# Mutational analysis of a minibinder against a Pontibacter hemerythrin-like protein

The target is a hemerythrin-like domain-containing protein from Pontibacter sp. SGAir0037. Its site is a largely helical surface, interrupted by a loop, where nonpolar side chains lie among histidines and glutamates. The binder is a helical miniprotein of 63 residues.

Target sequence: MQPEHVNIHHEVVHDTATELVLHNGERWQVDETTIHSMRLLQAILQEHAFFYENRTPEAYQVLGQILQEEMQQVNTHCTLKGEAHDMLHVYLKPFEEDAKLLNGNSLATASTAYERMNDHIQLFDTYFK

Starting binder sequence: NKDLRMMLETMLKVVEIFIRMYEEVAEARGSEESEESEEELEMLKSLYEELEKMYEELEKEEQ

Co-folded model of the target and the binder:
């Protein structure tokens, strides 16, 4: 059984994207490495929720470090180019910002950032494939 | 079964990350280890070993 071939067209440089949108009503094609990384981020966030004693400043700070490390891997291994690459970064930017908030001194700020990240990671499959 | 293999790999990474998280939080607090914390960490390590075993068995069956 053969895998489906996916071709990414070479596109001209686009203006800097400022909001998350679909590509002509379709999801953006990304590489397999990016998909695996997003599944890992989803799993990390989901499992943290099951360990409610981890709702401490120290636990959120460690979570933030781990999430930033995994996101560094996404950026390092990303082979996407053009519009899909720009859109992935639009998607990841608020996630990266919230990961930094996990390292802060306020438990309330960290908890709120965690919940936003958990909601945001669920949007990946709406916009990317 | 490729989907099962990917799921086990993901679970192994998640459990490993939680083991690291537990150990790093303990270090950051500089606190005494509690019996409850030690038990939770040992449970996670045991789970990791079981998942590794399942992964090895899956690879052998695919050989």
């Amino acid at each position: 059984m053969q895998p489906e071939h996916v071709n990414i067209h070479h596109e001209v440089v686009h203006d800097t994207a400022t909001e998350l949108v679909l590509h002509n009503g379709e999801r953006w094609q990304v590489d397999e490495t990016t998909i695996h990384s997003m599944r890992l981020l989803q799993a990390i966030l989901q499992e943290h929720a099951f360990f409610y004693e981890n709702r401490t400043p120290e636990a959120y700070q460690v979570l933030g470090q781990i999430l930033q490390e995994e996101m560094q891997q996404v950026n390092t291994h990303c082979t996407l180019k053009g519009e899909a690459h720009d859109m992935l970064h639009v998607y990841l930017k608020p996630f990266e910002e919230d990961a930094k908030l996990l390292n802060g001194n306020s438990l309330a700020t960290a908890s709120t950032a965690y919940e936003r990240m958990n909601d945001h990671i669920q949007l990946f499959d709406t916009y990317f494939k | 079964n490729k989907d099962l293999r990917m799921m086990l790999e993901t679970m192994l990474k998640v459990v490993e990350i939680f083991i690291r998280m537990y150990e790093e939080v303990a270090e950051a607090r500089g606190s005494e280890e509690s019996e409850e914390s030690e038990e939770e960490l040992e449970m996670l390590k045991s789970l990791y070993e079981e998942l590794e075993k399942m992964y090895e068995e899956l690879e052998k069956e695919e050989q």

All structures and binding effects described here are computed, not measured. Each variant is made from, and compared with, the best design so far, called the incumbent. Mutations always refer to the binder.

## 1. Ile19→Met

Ile19, in the binder's first helix, makes no lasting contact with the target. Methionine is predicted to be neutral and is not kept. It too stays clear of the target, which probably explains the indifference.

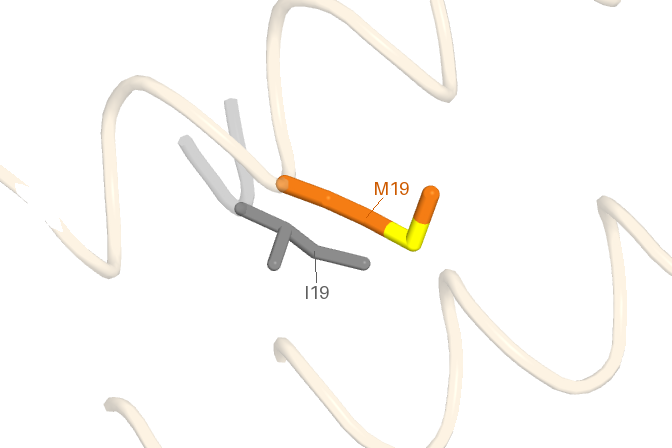
Ile19→Met, with no target residue near enough to draw; close-ups show old side chains in gray, new ones in orange and target residues in blue. Here and below, any dashes link polar atoms that lie close in one sampled model; the discussion ignores those that don't recur across predictions.

## 2. Phe18→Glu and Arg20→Tyr

In the first helix, Phe18 rests against target Glu47, His48 and Phe51, while Arg20 touches target Ile66 and forms a salt bridge with Glu69. The variant ranks lower, and its placement on the target becomes uncertain. A carboxylate beside Glu47 and the loss of the bridge are both plausible causes.

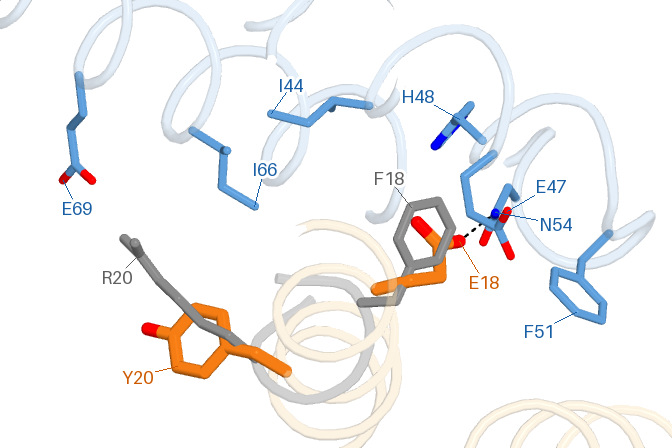
Phe18→Glu and Arg20→Tyr, with target Glu47, His48, Phe51, Ile66 and Glu69.

## 3. Arg20→Leu

Arg20 is now replaced alone, removing the side chain that meets target Ile66 and Glu69. Leucine is predicted to diminish binding, and no reliable bound arrangement emerges. It could supply nonpolar contact but cannot pair with a glutamate, suggesting that arginine's charge helps to position the binder.

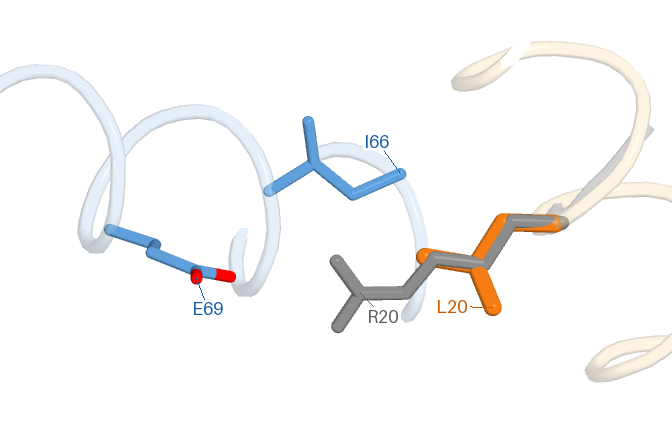
Arg20→Leu, with target Ile66 and Glu69.

## 4. Lys2→Met and Phe18→Gln

Lys2, at the start of the first helix, only grazes target Glu32; Phe18 lies against target Glu47, His48 and Phe51. The pair ranks level with the incumbent and is set aside. Met2 finds no stable partner, while Gln18 touches and hydrogen-bonds to Glu47, perhaps offsetting the lost aromatic contacts.

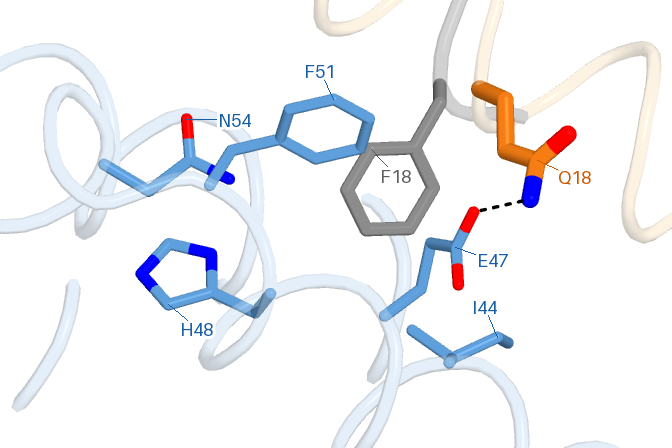
Phe18→Gln, with target Glu47, His48 and Phe51.

## 5. Ile17→Val

Ile17 sits midway along the first helix, against a nonpolar patch of target Leu40, Ile44 and Ile66. Shortening it leaves the ranking essentially unchanged, so isoleucine stays. Valine loses Leu40 but still reaches both isoleucines, which is apparently sufficient.

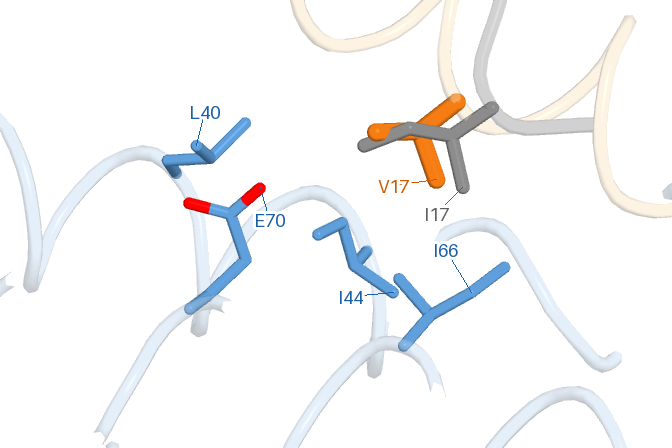
Ile17→Val, with target Leu40, Ile44 and Ile66.

## 6. Lys13→Gln and Ala28→Lys

Lys13 leans on target Leu40, whereas Ala28, late in the first helix, has no regular partner. The calculation favors this variant, which becomes the incumbent. Gln13 retains Leu40 and adds a hydrogen bond to target His36. Lys28 extends along target Glu58 and Val62 and hydrogen-bonds to Gln61, bringing positive charge to an acidic area. Either mutation, or both, could account for the gain.

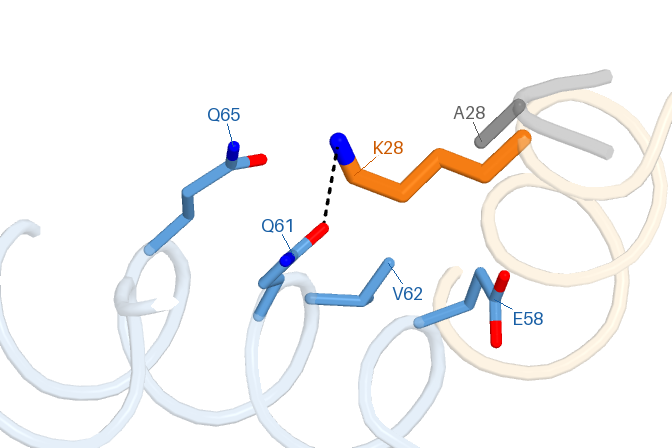
Ala28→Lys, with target Glu58, Gln61, Val62 and Gln65.

## 7. Phe18→Leu

In the new incumbent, Phe18 contacts target Ile44, Glu47, His48 and Phe51. Leucine is predicted to be neutral and is not adopted. Only the Glu47 contact survives, so the ring's wider reach seems to contribute little in this background.

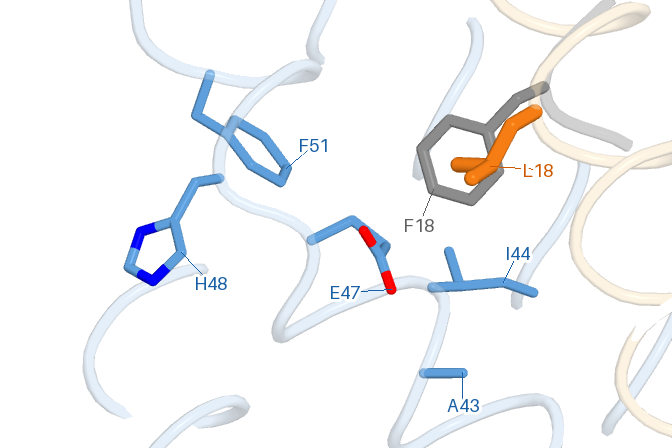
Phe18→Leu, with target Ile44, Glu47, His48 and Phe51.

## 8. Phe18→Met

A flexible side chain next replaces the same ring beside target Ile44, Glu47, His48 and Phe51. The variant ranks about equally, and Phe18 remains. Met18 touches Glu47 and Phe51, and binder Tyr22 gains contact with target Tyr52. As with glutamine and leucine, the position appears to accept varied uncharged side chains.

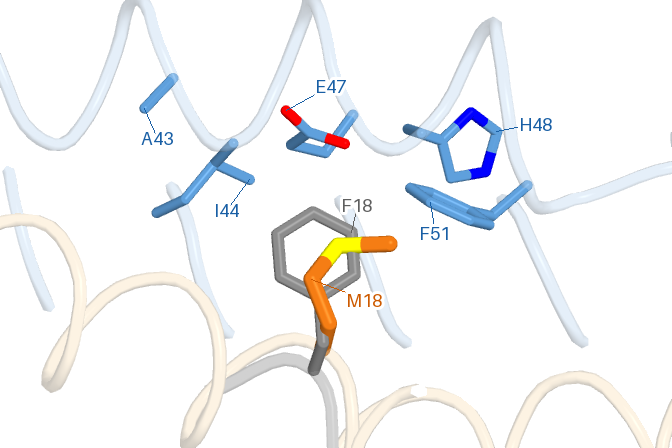
Phe18→Met, with target Ile44, Glu47, His48 and Phe51.

## 9. Met21→Trp

Met21, in the first helix, lies among target His48, Tyr52, Val62, Leu63 and Ile66, with its backbone hydrogen-bonded to Tyr52. Tryptophan is predicted to boost binding greatly and is carried forward.

Trp21 gives up Tyr52 but keeps the other neighbors, adds target Phe51, Asn54 and Ala59, and hydrogen-bonds to the Ala59 backbone. Binder Tyr22 also gains a hydrogen bond to the backbone of target Tyr52. The broad, rigid indole probably fills the space between the target's helices and loop more completely, while its NH gives it a polar anchor.

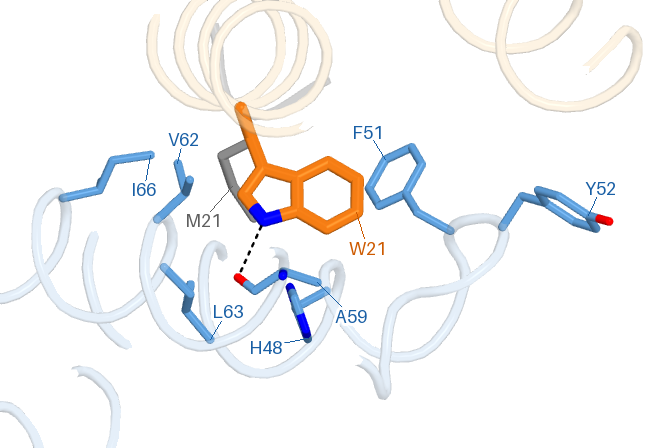
Met21→Trp, with target His48, Phe51, Tyr52, Ala59, Val62, Leu63 and Ile66.

## 10. Lys2→Glu and Val14→Ala

Lys2 now forms a salt bridge with target Glu32, and Val14, in the same helix, lightly brushes target Leu40, Ala43 and Glu47. Together the mutations are predicted to be deleterious and are discarded.

Glu2 disengages, and Ala14 only skims Leu40 and Ala43. Binder Met6 gains target His36, but Tyr22 loses its hydrogen bond and Lys28 leaves target Val62. Charge reversal near Glu32 or reduced bulk at position 14 may be responsible; the effects cannot be separated.

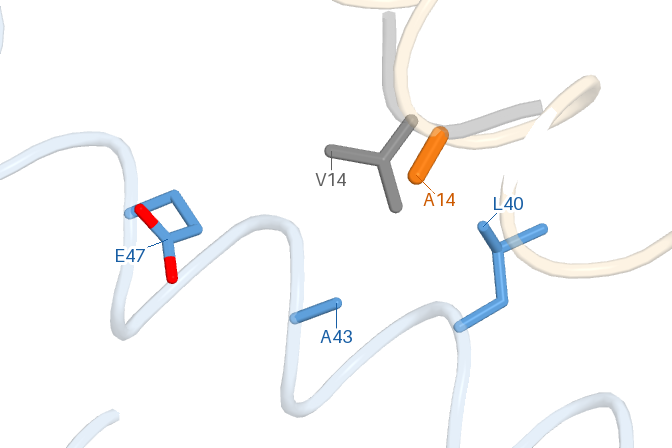
Val14→Ala, with target Leu40, Ala43 and Glu47.

## 11. Trp21→Ile and Tyr22→Asn

Trp21 occupies the pocket running from target His48 to Ile66, while neighboring Tyr22 touches target Phe51 and bonds to the Tyr52 backbone. The variant ranks far lower. Ile21 reaches only target Val62 and Ile66, and Asn22 has no persistent contact. Binder Arg29 loses a salt bridge to target Glu53, Glu36 loses contact with target Tyr52, and Glu40 loses its bond to that residue's backbone. Removing both rings seems to loosen the hold on the loop.

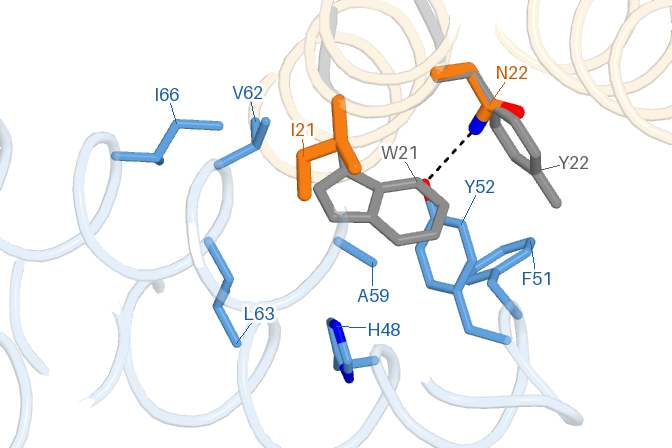
Trp21→Ile and Tyr22→Asn, with target Phe51, Tyr52, Val62 and Ile66.

## 12. Trp21→Tyr and Glu24→Ile

Here the pocket tryptophan, bonded to the target's Ala59 backbone, changes along with Glu24, which lies a turn away against target Val62. The calculation strongly disfavors the combination.

Ile24 still meets Val62. Tyr21 hydrogen-bonds to target His48 and Asn54 but misses Phe51 and Ala59. Binder Phe18 loses target Phe51, Val25 loses target Glu58, and Tyr22 loses its hydrogen bond. New polar bonds may not compensate for the indole's fit, although the loss of Glu24 could also contribute.

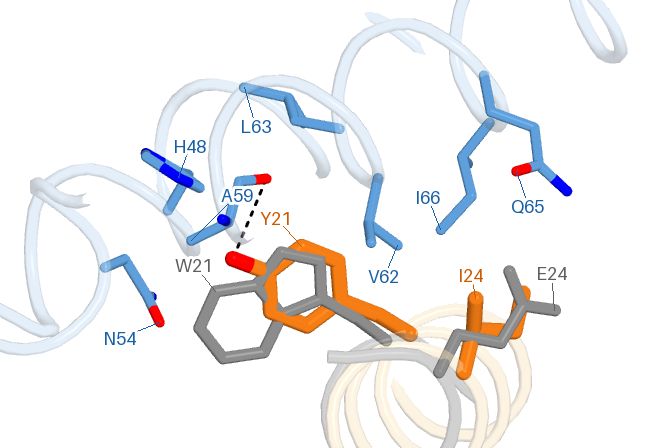
Trp21→Tyr and Glu24→Ile, with target His48, Asn54, Ala59, Val62 and Ile66.

## 13. Thr10→Val

Thr10, early in the first helix, makes only glancing contact with target His36 and Leu40. Valine is predicted to be beneficial and joins the incumbent. It settles against target Arg39 and Leu40, and binder Met6 gains target Glu32, Ile35 and His36. Exchanging a hydroxyl for a methyl preserves the shape but probably suits leucine and the arginine's hydrocarbon stem better, seating this end of the helix.

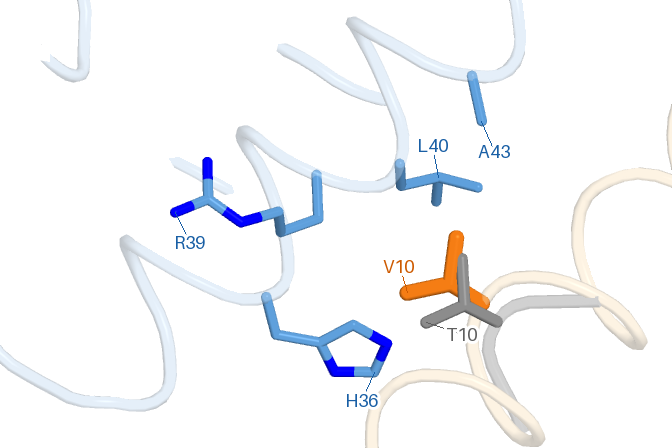
Thr10→Val, with target His36, Arg39, Leu40 and Ala43.

## 14. Trp21→Leu

This variant changes only Trp21, which spans target His48, Phe51, Asn54, Ala59, Val62, Leu63 and Ile66. It ranks lower, so tryptophan is retained.

Leu21 touches just Val62 and Leu63. Binder Tyr22 loses its hydrogen bond and Glu40 its packing with target Tyr52. Binder Arg20 gains target Ile66, and Ser37 bonds to target Glu53, but binder Glu36 now lies near that like charge. Nonpolar character alone seems insufficient without the indole's size and hydrogen bond.

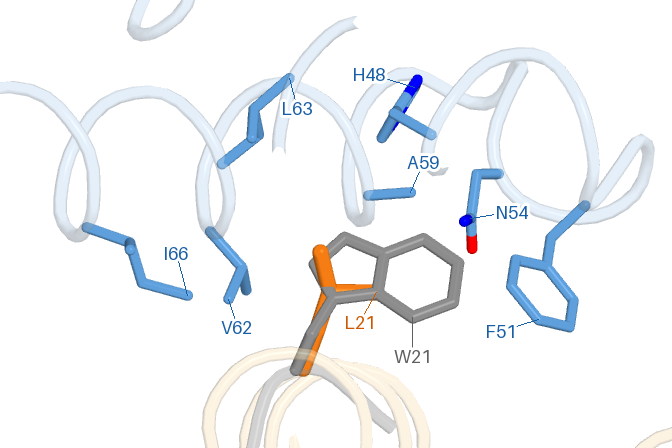
Trp21→Leu, with target His48, Phe51, Ala59, Val62, Leu63 and Ile66.

## 15. Met54→Glu

Met54 belongs to the binder's second helix and does not engage the target. Glutamate has no appreciable predicted effect and is not kept. It also stays out of contact, so its charge presumably matters little to the interface.

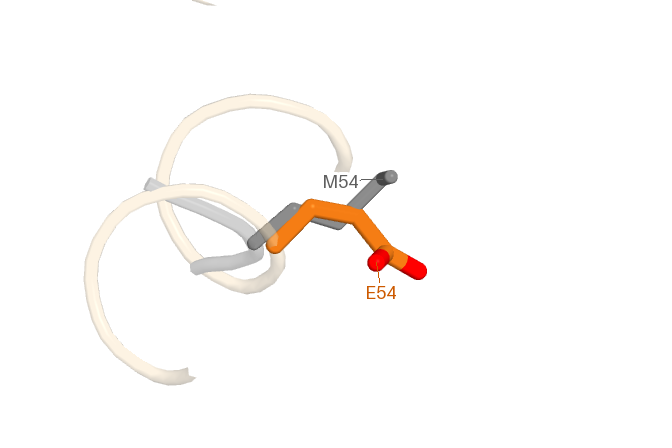
Met54→Glu, with no target residue within drawing distance.

## 16. Arg20→Tyr and Glu40→Arg

Arg20 pairs with target Glu69. Glu40, in the second helix, lies against target Phe51 and Tyr52 and hydrogen-bonds to the latter's backbone. The double mutation is predicted to diminish binding and is dropped.

Tyr20 contacts target Ile66 without replacing the bridge. Arg40 forms a salt bridge with target Glu53 but abandons the earlier loop contacts, and binder Tyr22 loses its hydrogen bond. The result fits the other replacements of Arg20, though either mutation may be costly.

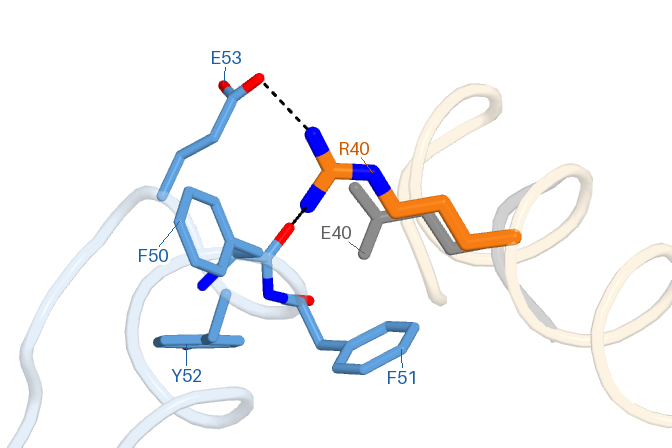
Glu40→Arg, with target Phe50, Phe51, Tyr52 and Glu53.

## 17. Lys28→Tyr

Lys28 lies along target Glu58 and Val62. Tyrosine is disfavored by the calculation, and lysine stays. The ring touches the same residues, so the contacts do not explain the decline; losing positive charge near Glu58 is one possibility.

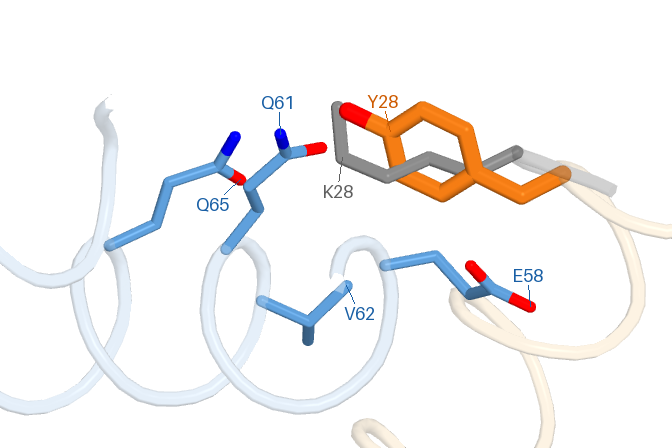
Lys28→Tyr, with target Glu58, Gln61, Val62 and Gln65.

## The resulting design and the target's preferences

The best design carries Thr10→Val, Lys13→Gln, Met21→Trp and Ala28→Lys. It ranks far higher than the start, and its interface is predicted with confidence.

Final binder sequence: NKDLRMMLEVMLQVVEIFIRWYEEVAEKRGSEESEESEEELEMLKSLYEELEKMYEELEKEEQ

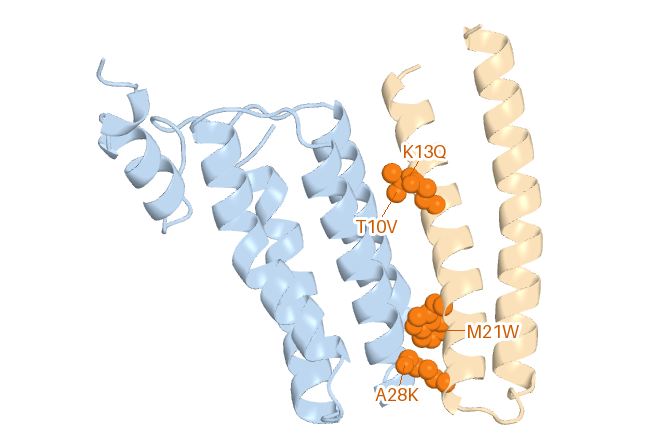
The final complex, with the target in pale blue, the binder in pale orange and side chains that differ from the start as orange spheres.

Above all, the predictions favor tryptophan at binder position 21, filling the pocket between the target's loop and helices and bonding to its Ala59 backbone. They also favor valine at position 10 against target Arg39 and Leu40, and arginine at 20 opposite target Glu69. Gln13 and Lys28 are favored as a pair, with lysine preferred to tyrosine at 28. Binder Tyr22 and Glu40 hold the target's loop, and Tyr22's hydrogen bond disappears in several lower-ranking variants, although neither residue is changed alone.

Binder position 17 accepts isoleucine or valine, position 18 tolerates several uncharged side chains, and the substitutions at 19 and 54 make little difference. The calculations argue against shrinking Trp21 or removing the positive charge at 20 or 28. Less certainly, because the evidence comes from paired mutations, they discourage trimming Val14 and placing glutamate at 2 or 18, beside the target's own Glu32 and Glu47.